A glycine, with no side chain to cover its backbone, leaves a flat spot in the β-strands that form this site on the Moraxella outer-membrane lipoprotein LolB. The binder is a nanobody. All structures and outcomes here come from a structural model and have not been verified by experiment.

LolB: MKFTRPLILALVATGSLTACQTLPKTAPVINEQTYDDVLRFAITGKIGITTNTANGKQAGSAFYNWGQEDERFAIDLTGAFGMGATQIRYDGQQATLTNDKGEIQADSPEALLQKATGWHAPISHLPHWIVGKTAQGDTDSQQDEQGRLTQSTNDDWTASFEYPKNSPRPSRLVIHHTDGHHVVMTIVYPN

Starting nanobody: QVQLQESGGGLVQAGGSLRLSCTTSGFTSNPYINSWFRQAPGEEREFVGAIFPSGGRTDYADSVKGRFTISRDNAKNTFYLQMNSLKTEDTAVYYCARFVRDSDGNWKNVWGQGTQVTVSS

Predicted structure:
């Protein structure tokens, strides 16, 4: 499969060099948690990416439907990325990206991302951030007065979490990579 | 196996309104997403909007926001697309879909057959 820009898969894993907008108010309180509780959801939203490439900055956006079941997932992307409708699947053994130009396959979501975009990111941990939880290996985590995660870092990626009034789940993530990549996701939950 | 069927398509003048229905049959366990998509000739299939079965939360493509409204009637196993202030660029085949987890745990869309909407100037 060939596509003009691999921006879509980069959206899953990228962040920006923009530093946290606020100083930490407390030490990180991250502890070992079971991650199984946060891996079952269906969501929809919009994702926007600005990324740095050898040819300058690239930007794009898409609408997504995302279903997650443990490590297995399906993400359907549509919109103005300059690509056709794109389906991303992981069945626990094989990850695939399919659009109107063909299909690429890999042994893991991380390998698929690298094959499609050249980017390295621990994207198997992103579902935890989607539901407002830390992922294993997060550092520099911050919370608001209600105990909701407002910022967290994993490798070179830092996410800021925005919440509706009195919701325990974020409605928007802003994710920055130290190389200047910028990802914004809006998130609509069933309840 | 869930099945979906669209109805209510037709010809309408620009500025007019039309309401599409998607009738579903068969069982689907939560969570799932009900959606409308559209496809104009020679174009890619485009997301229009979505509604969740509980709570009635919705999401819309920017191109239709404020003009289109999705609603549901769970007692009739039906969800709807109300299209107002129609424009010629809204001309397309409209599909309803349900994004569901199948018995093997894999997520997929189940599609209706489509209904044509034509907006004349």
């Amino acid at each position: 499969m060939k596509f003009t820009r691999p921006l879509i898969l980069a959206l899953v894993a990228t962040g920006s060099l923009t530093a946290c907008q606020t100083l930490p108010k407390t030490a990180p309180v991250i502890n070992e948690q079971t991650y199984d509780d946060v891996l079952r959801f269906a969501i929809t939203g919009k994702i926007g990416i600005t990324t740095n490439t050898a040819n300058g900055k690239q930007a794009g956006s898409a609408f997504y439907n995302w279903g997650q079941e443990d490590e297995r997932f399906a993400i359907d992307l549509t919109g103005a990325f300059g690509m056709g409708a794109t389906q991303i699947r992981y069945d626990g053994q094989q990850a695939t990206l399919t659009n109107d130009k063909g299909e690429i396959q890999a042994d893991s979501p991380e390998a698929l991302l690298q094959k499609a975009t050249g980017w390295h990111a621990p994207i198997s941990h992103l579902p935890h951030w989607i539901v407002g939880k830390t992922a294993q290996g997060d550092t520099d985590s911050q919370q608001d007065e209600q105990g909701r995660l407002t910022q967290s870092t994993n490798d070179d990626w830092t996410a800021s979490f925005e919440y509706p009034k009195n919701s325990p789940r974020p409605s928007r993530l802003v994710i920055h990579h130290t190389d200047g990549h910028h990802v914004v996701m809006t998130i609509v939950y069933p309840n | 196996q869930v099945q979906l069927q669209e109805s209510g398509g037709g010809l309408v003048q620009a500025g007019g309104s039309l309401r599409l229905s998607c009738t579903t049959s068969g069982f689907t366990s939560n969570p799932y997403i009900n959606s409308w998509f559209r496809q104009a000739p020679g174009e890619e299939r485009e997301f229009v909007g979505a509604i969740f079965p509980s709570g009635g939360r919705t999401d819309y493509a920017d191109s239709v926001k404020g003009r289109f409204t999705i609603s549901r009637d769970n007692a009739k196993n039906t969800f709807y697309l109300q299209m107002n202030s129609l424009k010629t660029e809204d001309t397309a085949v409209y599909y309803c879909a349900r994004f569901v987890r199948d018995s093997d745990g894999n997520w997929k869309n189940v599609w209706g057959q489509g209904t044509q909407v034509t907006v004349s100037s």

Numbering runs sequentially along each chain, not by an antibody scheme. The nanobody's CDR3 covers that glycine, LolB's G67, while CDR2 meets the target's C-terminal stretch, V188 to N191. Each design makes substitutions in the template, the best nanobody so far.

F52→W in CDR2 with W107→T in CDR3 gives a poorer predicted binder. In the template, F52 lies between LolB's A42–T44 strand and V188–P190, and W107 covers its A42, G67 and A74. The design has no reliable pose, so crowding at the first patch and lost coverage at the second are only possibilities.

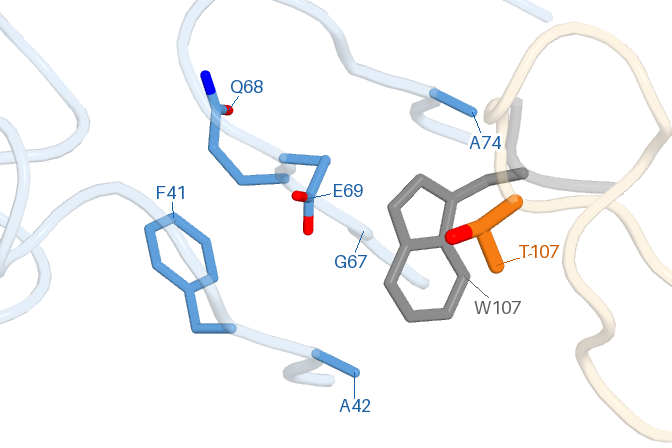
W107→T overlaid on the template's pose near LolB's A42, G67 and A74, with the old side chain gray, the new one orange and target residues blue. Only one of the repeated predictions is pictured each time, with dashes for its possible hydrogen bonds; the description keeps to bonds found in a majority of the models.

With I33→M in CDR1 and F52→V and S54→Y in CDR2, the design is a poorer predicted binder. I33 rests on LolB's A42, I43 and N65, sharing a strand with F52, while S54 grazes the target's C-terminus. The new placement is uncertain, and no one substitution can be blamed.

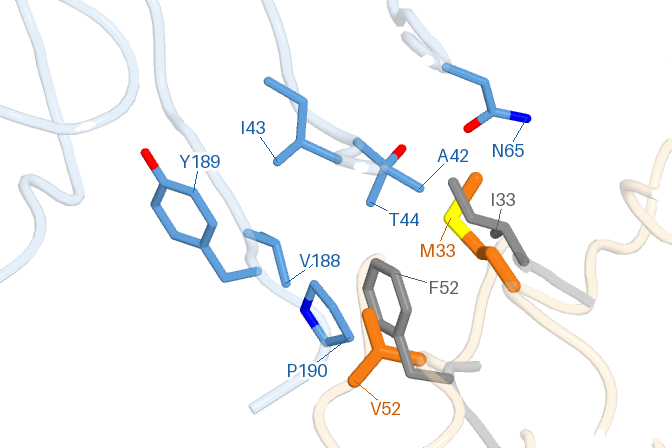
F52→V and I33→M on the template's pose, near LolB's A42–T44, N65 and V188–P190.

P31→I in CDR1 and W107→F make a far better predicted binder, which becomes the template. The pose shifts: F107 lies on LolB's G67 and Q68, Y32 takes over from P31 and I33 against the target's A42, and N109 gains a backbone hydrogen bond to its D76. I31 has no steady partner. The smaller ring may sit more comfortably over the glycine, though neither substitution is tested alone.

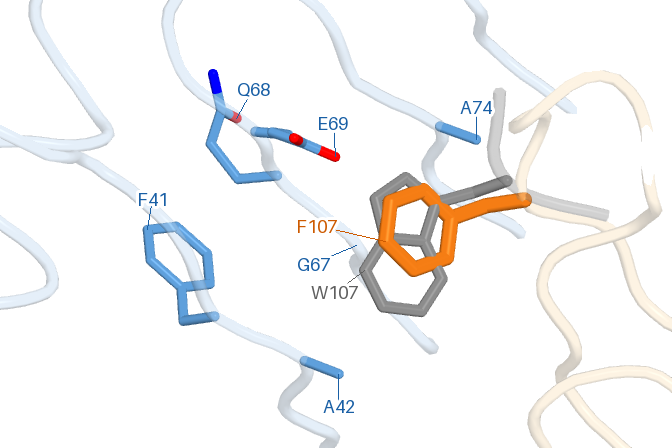
W107→F beside LolB's A42, G67, Q68 and A74.

Pairing S54→Y with N106→Y in CDR3 yields a far poorer predicted binder. N106 leans on LolB's R89 and hydrogen-bonds to it, and S54 brushes the target's P190. Tyrosine may be too bulky for either place, but no dependable pose is available to check.

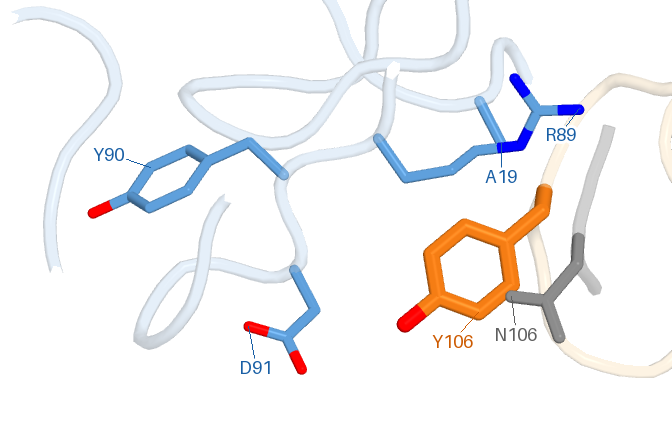
N106→Y near LolB's R89, Y90 and D91.

The design carrying F52→M, R57→L and F107→Q is a far poorer predicted binder. Two packing rings disappear, and leucine cannot supply a side-chain hydrogen bond like that from CDR2's R57 to the backbone of LolB's Y189. Disturbing both loops together may be why no clear pose emerges.

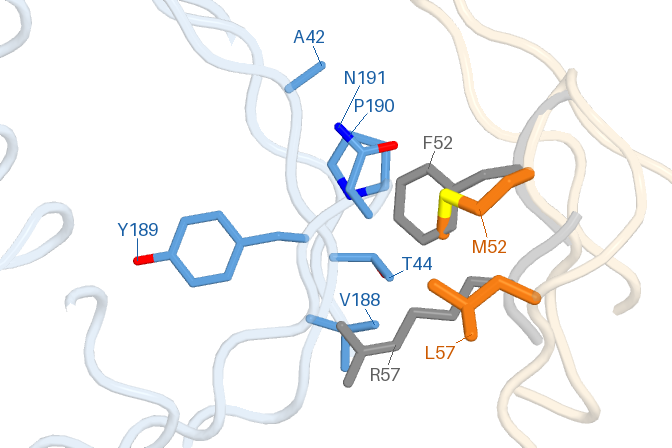
F52→M and R57→L on the template's pose, near LolB's T44 and V188–N191.

R57→W with F107→T also produces a far poorer predicted binder. A rigid ring replaces the flexible arginine against LolB's V188 and P190, and a short, branched side chain replaces the ring over its G67 and Q68. Threonine plausibly covers that flat patch badly, although the pose is unresolved.

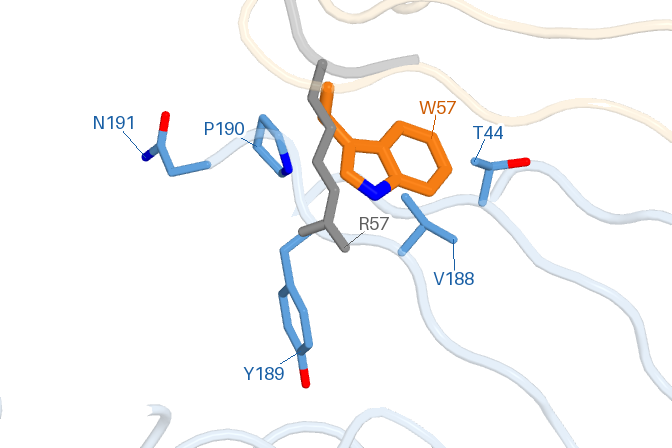
R57→W on the template's pose, near LolB's V188–N191.

Y32→K in CDR1 and R101→E in CDR3 leave the nanobody a far poorer predicted binder. In the template, Y32 touches LolB's A42 and R101 forms a salt bridge with its E69. One substitution removes a ring and the other reverses a charge; without a credible pose, their effects cannot be separated.

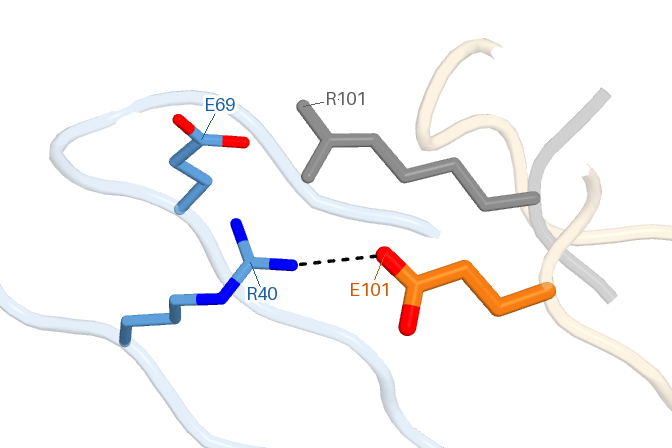
R101→E near LolB's R40 and E69.

When I33→L accompanies R101→E, the result is again a far poorer predicted binder. Besides the loss of the salt bridge, the side chain against LolB's I43 and N65 now branches at a different carbon. That shape may matter, but the design cannot be placed with confidence.

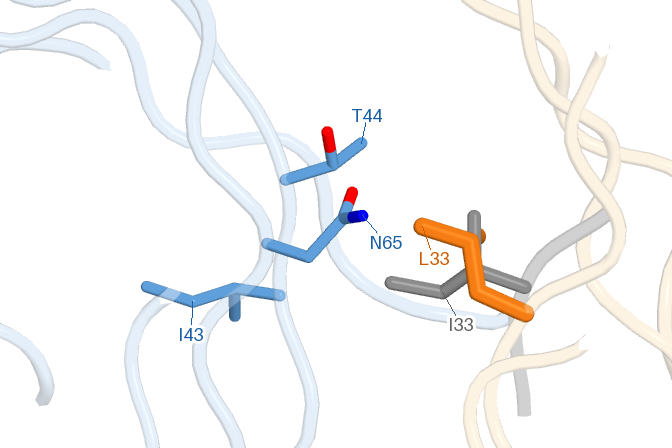
I33→L beside LolB's I43, T44 and N65.

Combining R57→G with V100→Y in CDR3 gives a better predicted binder, and both are carried forward. The arginine's contacts give way to backbone-to-backbone hydrogen bonds, from G57 to LolB's Y189 and from G56 to its P190, while F52 regains the target's A42 and I43. Glycine may let CDR2 approach more closely. Neither V100 nor Y100 contacts the target steadily, so any contribution there is unexplained.

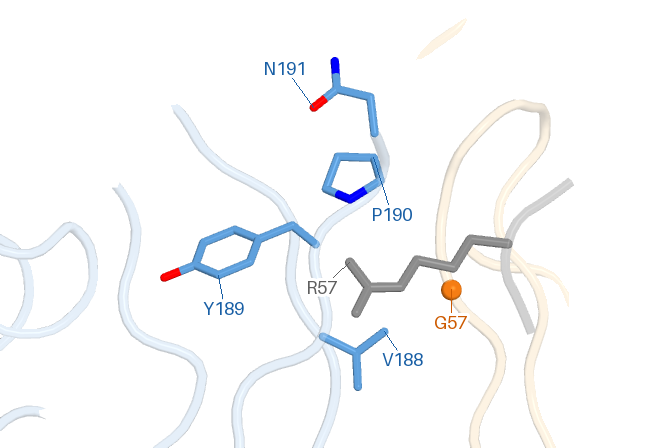
R57→G beside LolB's V188–N191.

F107→V and N109→E, both in CDR3, make a far poorer predicted binder. F107 now spans LolB's G67, Q68 and A74, and N109 hydrogen-bonds to its D76. No firm pose results, but valine would cover less surface, and glutamate would set one negative charge beside another.

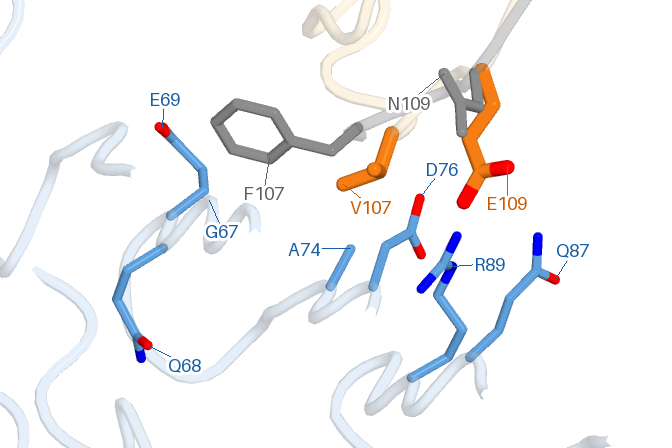
F107→V and N109→E on the template's pose, near LolB's G67, Q68, A74 and D76.

With S54→E and CDR3's F99→Y, the design is a far poorer predicted binder. S54 only skims LolB's C-terminus, whereas F99 nestles among its N65, W66, G67, A74 and D76. An added hydroxyl may not fit there, though the pose is uncertain and the new glutamate could also be responsible.

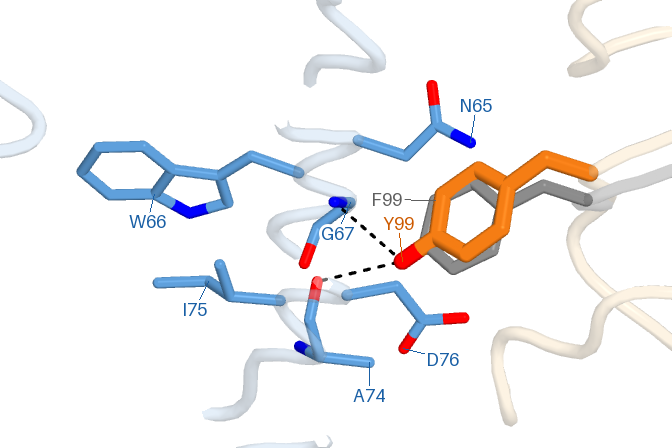
F99→Y among LolB's N65–G67 and A74–D76.

I33→R plus F107→Y yields a far poorer predicted binder. Arginine brings a long, charged side chain to the contact with LolB's I43 and N65, and tyrosine adds a hydroxyl to the ring over its G67. Burying polar groups is costly, which may explain the lack of a reliable pose.

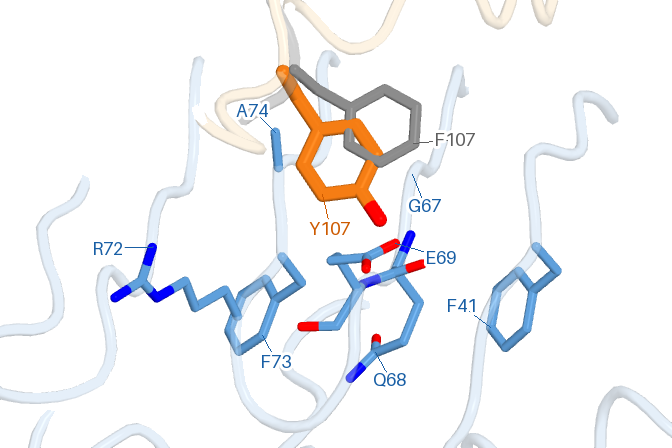
F107→Y on the template's pose, near LolB's G67, Q68, R72 and A74.

F52→P, together with D104→E and G105→Y in CDR3, gives a poorer predicted binder. Of F52's partners on LolB, proline keeps only V188 and P190, and the backbone bonds from G56 and G57 vanish. E104, like D104, hardly reaches the target's R72. There are also gains: Y105 meets LolB's E69 and makes a backbone hydrogen bond to its R72, and framework D62 pairs with its K46. These mixed changes do not settle the cause.

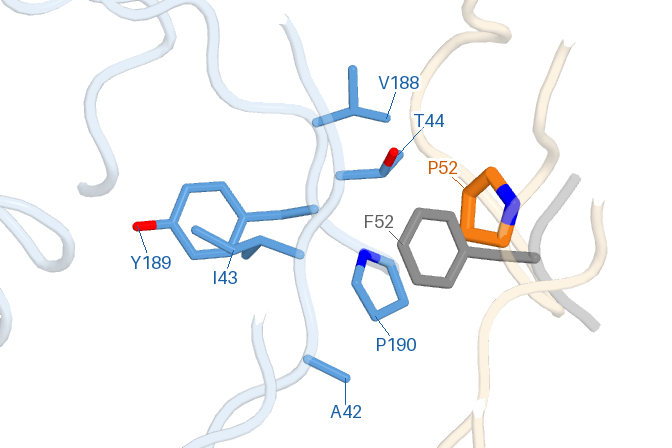
F52→P between LolB's A42–T44 and V188–P190.

The design with S35→R in CDR1, S54→D and F107→Y is a far poorer predicted binder. Both serines sit just within reach of LolB, S35 at its N65 and S54 at its P190 and N191. Both become charged as the ring at 107 gains a hydroxyl; with no trustworthy pose, any of these could be the cause.

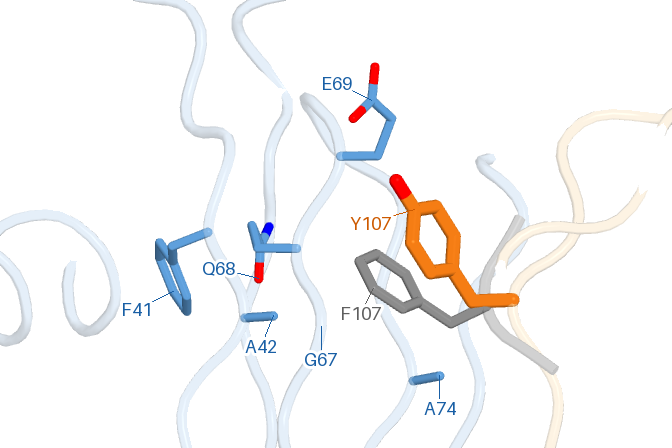
F107→Y on the template's pose, near LolB's A42, G67, Q68 and A74.

F99→L and R101→P turn the template into a far poorer predicted binder. Leucine lacks the flat face that F99 presents to LolB's N65–G67, and proline removes the salt bridge to its E69 while constraining the backbone. CDR3 may lose packing or shape, though its placement is unknown.

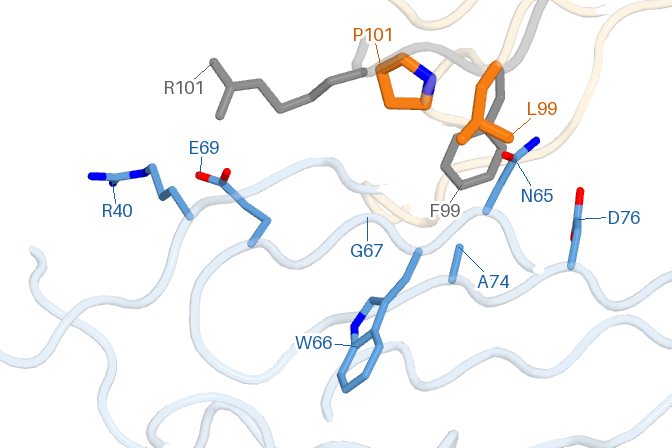
F99→L and R101→P on the template's pose, near LolB's N65–G67, E69 and A74.

Introducing G56→D, F99→Y and N109→R results in a far poorer predicted binder. Aspartate may disfavor the CDR2 conformation that bonds G56 to LolB's P190, and tyrosine again alters the closely packed F99. Arginine could in principle pair with the target's D76, N109's partner, but no convincing pose supports this.

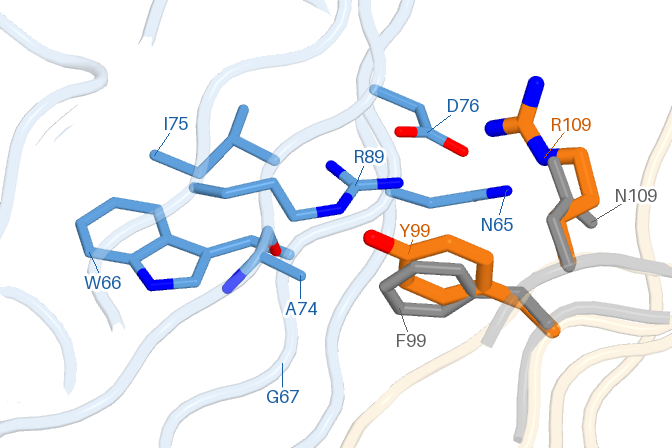
F99→Y and N109→R on the template's pose, near LolB's N65–G67, D76 and R89.

G57→R with R101→E is neither a better nor a poorer predicted binder, and the template stays. R57 touches LolB's V188, the backbone bonds at 56 and 57 go, and E101 faces the like charge of the target's E69. These bonds and the salt bridge thus seem dispensable, which casts suspicion on Y32→K and I33→L in the earlier R101→E designs.

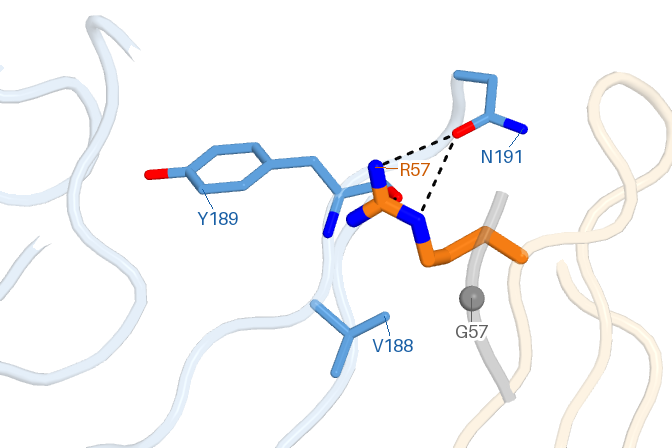
G57→R beside LolB's V188, Y189 and N191.

F52→V, R101→L and D104→S give a better predicted binder, which becomes the template. V52 keeps LolB's V188–P190 but leaves its A42–T44, while I33 and A50 reach its T44 and P53 its P190. The backbone bonds from G56 and G57 are lost. L101 rests against the target's E69, giving up the salt bridge but also the like charge near its R40, and S104 only grazes its R72. Repacking or reduced repulsion may help; since F52→V also appears in a poorer design, valine alone cannot be credited.

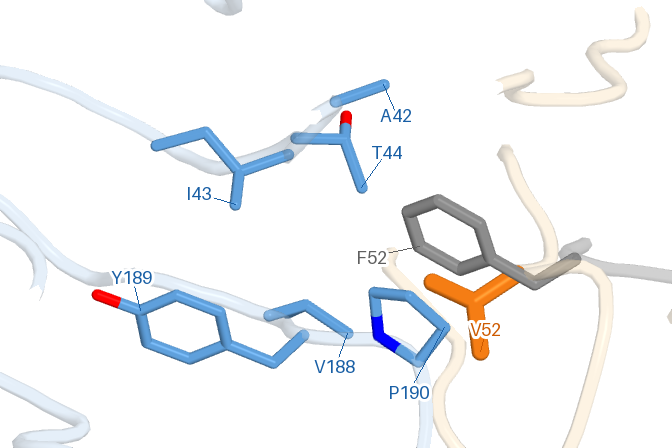
F52→V between LolB's A42–T44 and V188–P190.

This design is the best overall and a far better predicted binder than the start. It carries P31→I, F52→V, R57→G, V100→Y, R101→L, D104→S and W107→F.

Final nanobody: QVQLQESGGGLVQAGGSLRLSCTTSGFTSNIYINSWFRQAPGEEREFVGAIVPSGGGTDYADSVKGRFTISRDNAKNTFYLQMNSLKTEDTAVYYCARFYLDSSGNFKNVWGQGTQVTVSS

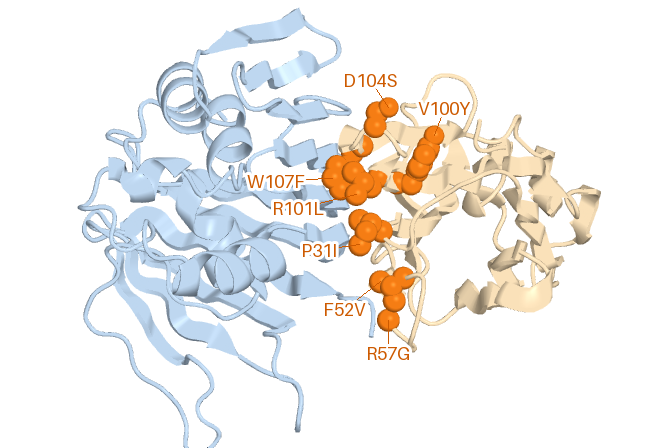
The final complex, with LolB pale blue, the nanobody pale orange and side chains that differ from the start as orange spheres.

The predictions favor compact, mostly nonpolar packing across LolB's strands. Phenylalanines at nanobody positions 99 and 107 cover the patch around the target's G67 and A74, isoleucine at 33 spans its A42–T44 and N65, and V52 and P53 meet its C-terminal stretch. The untested framework residues F37 and F47 rest on LolB's T78 and F63. The favored polar contacts include N109 with the target's D76 and D62 with its K46, whereas neither 57 nor 101 needs arginine.

The predictions disfavor small or polar replacements at 107, tyrosine at 99 or 107, leucine at 99, replacing I33, bulky or acidic residues at 54, and charge at 109. Each of these cautions comes from substitutions made in combination, so the best supported are those that recur, at 33, 54, 99 and 107.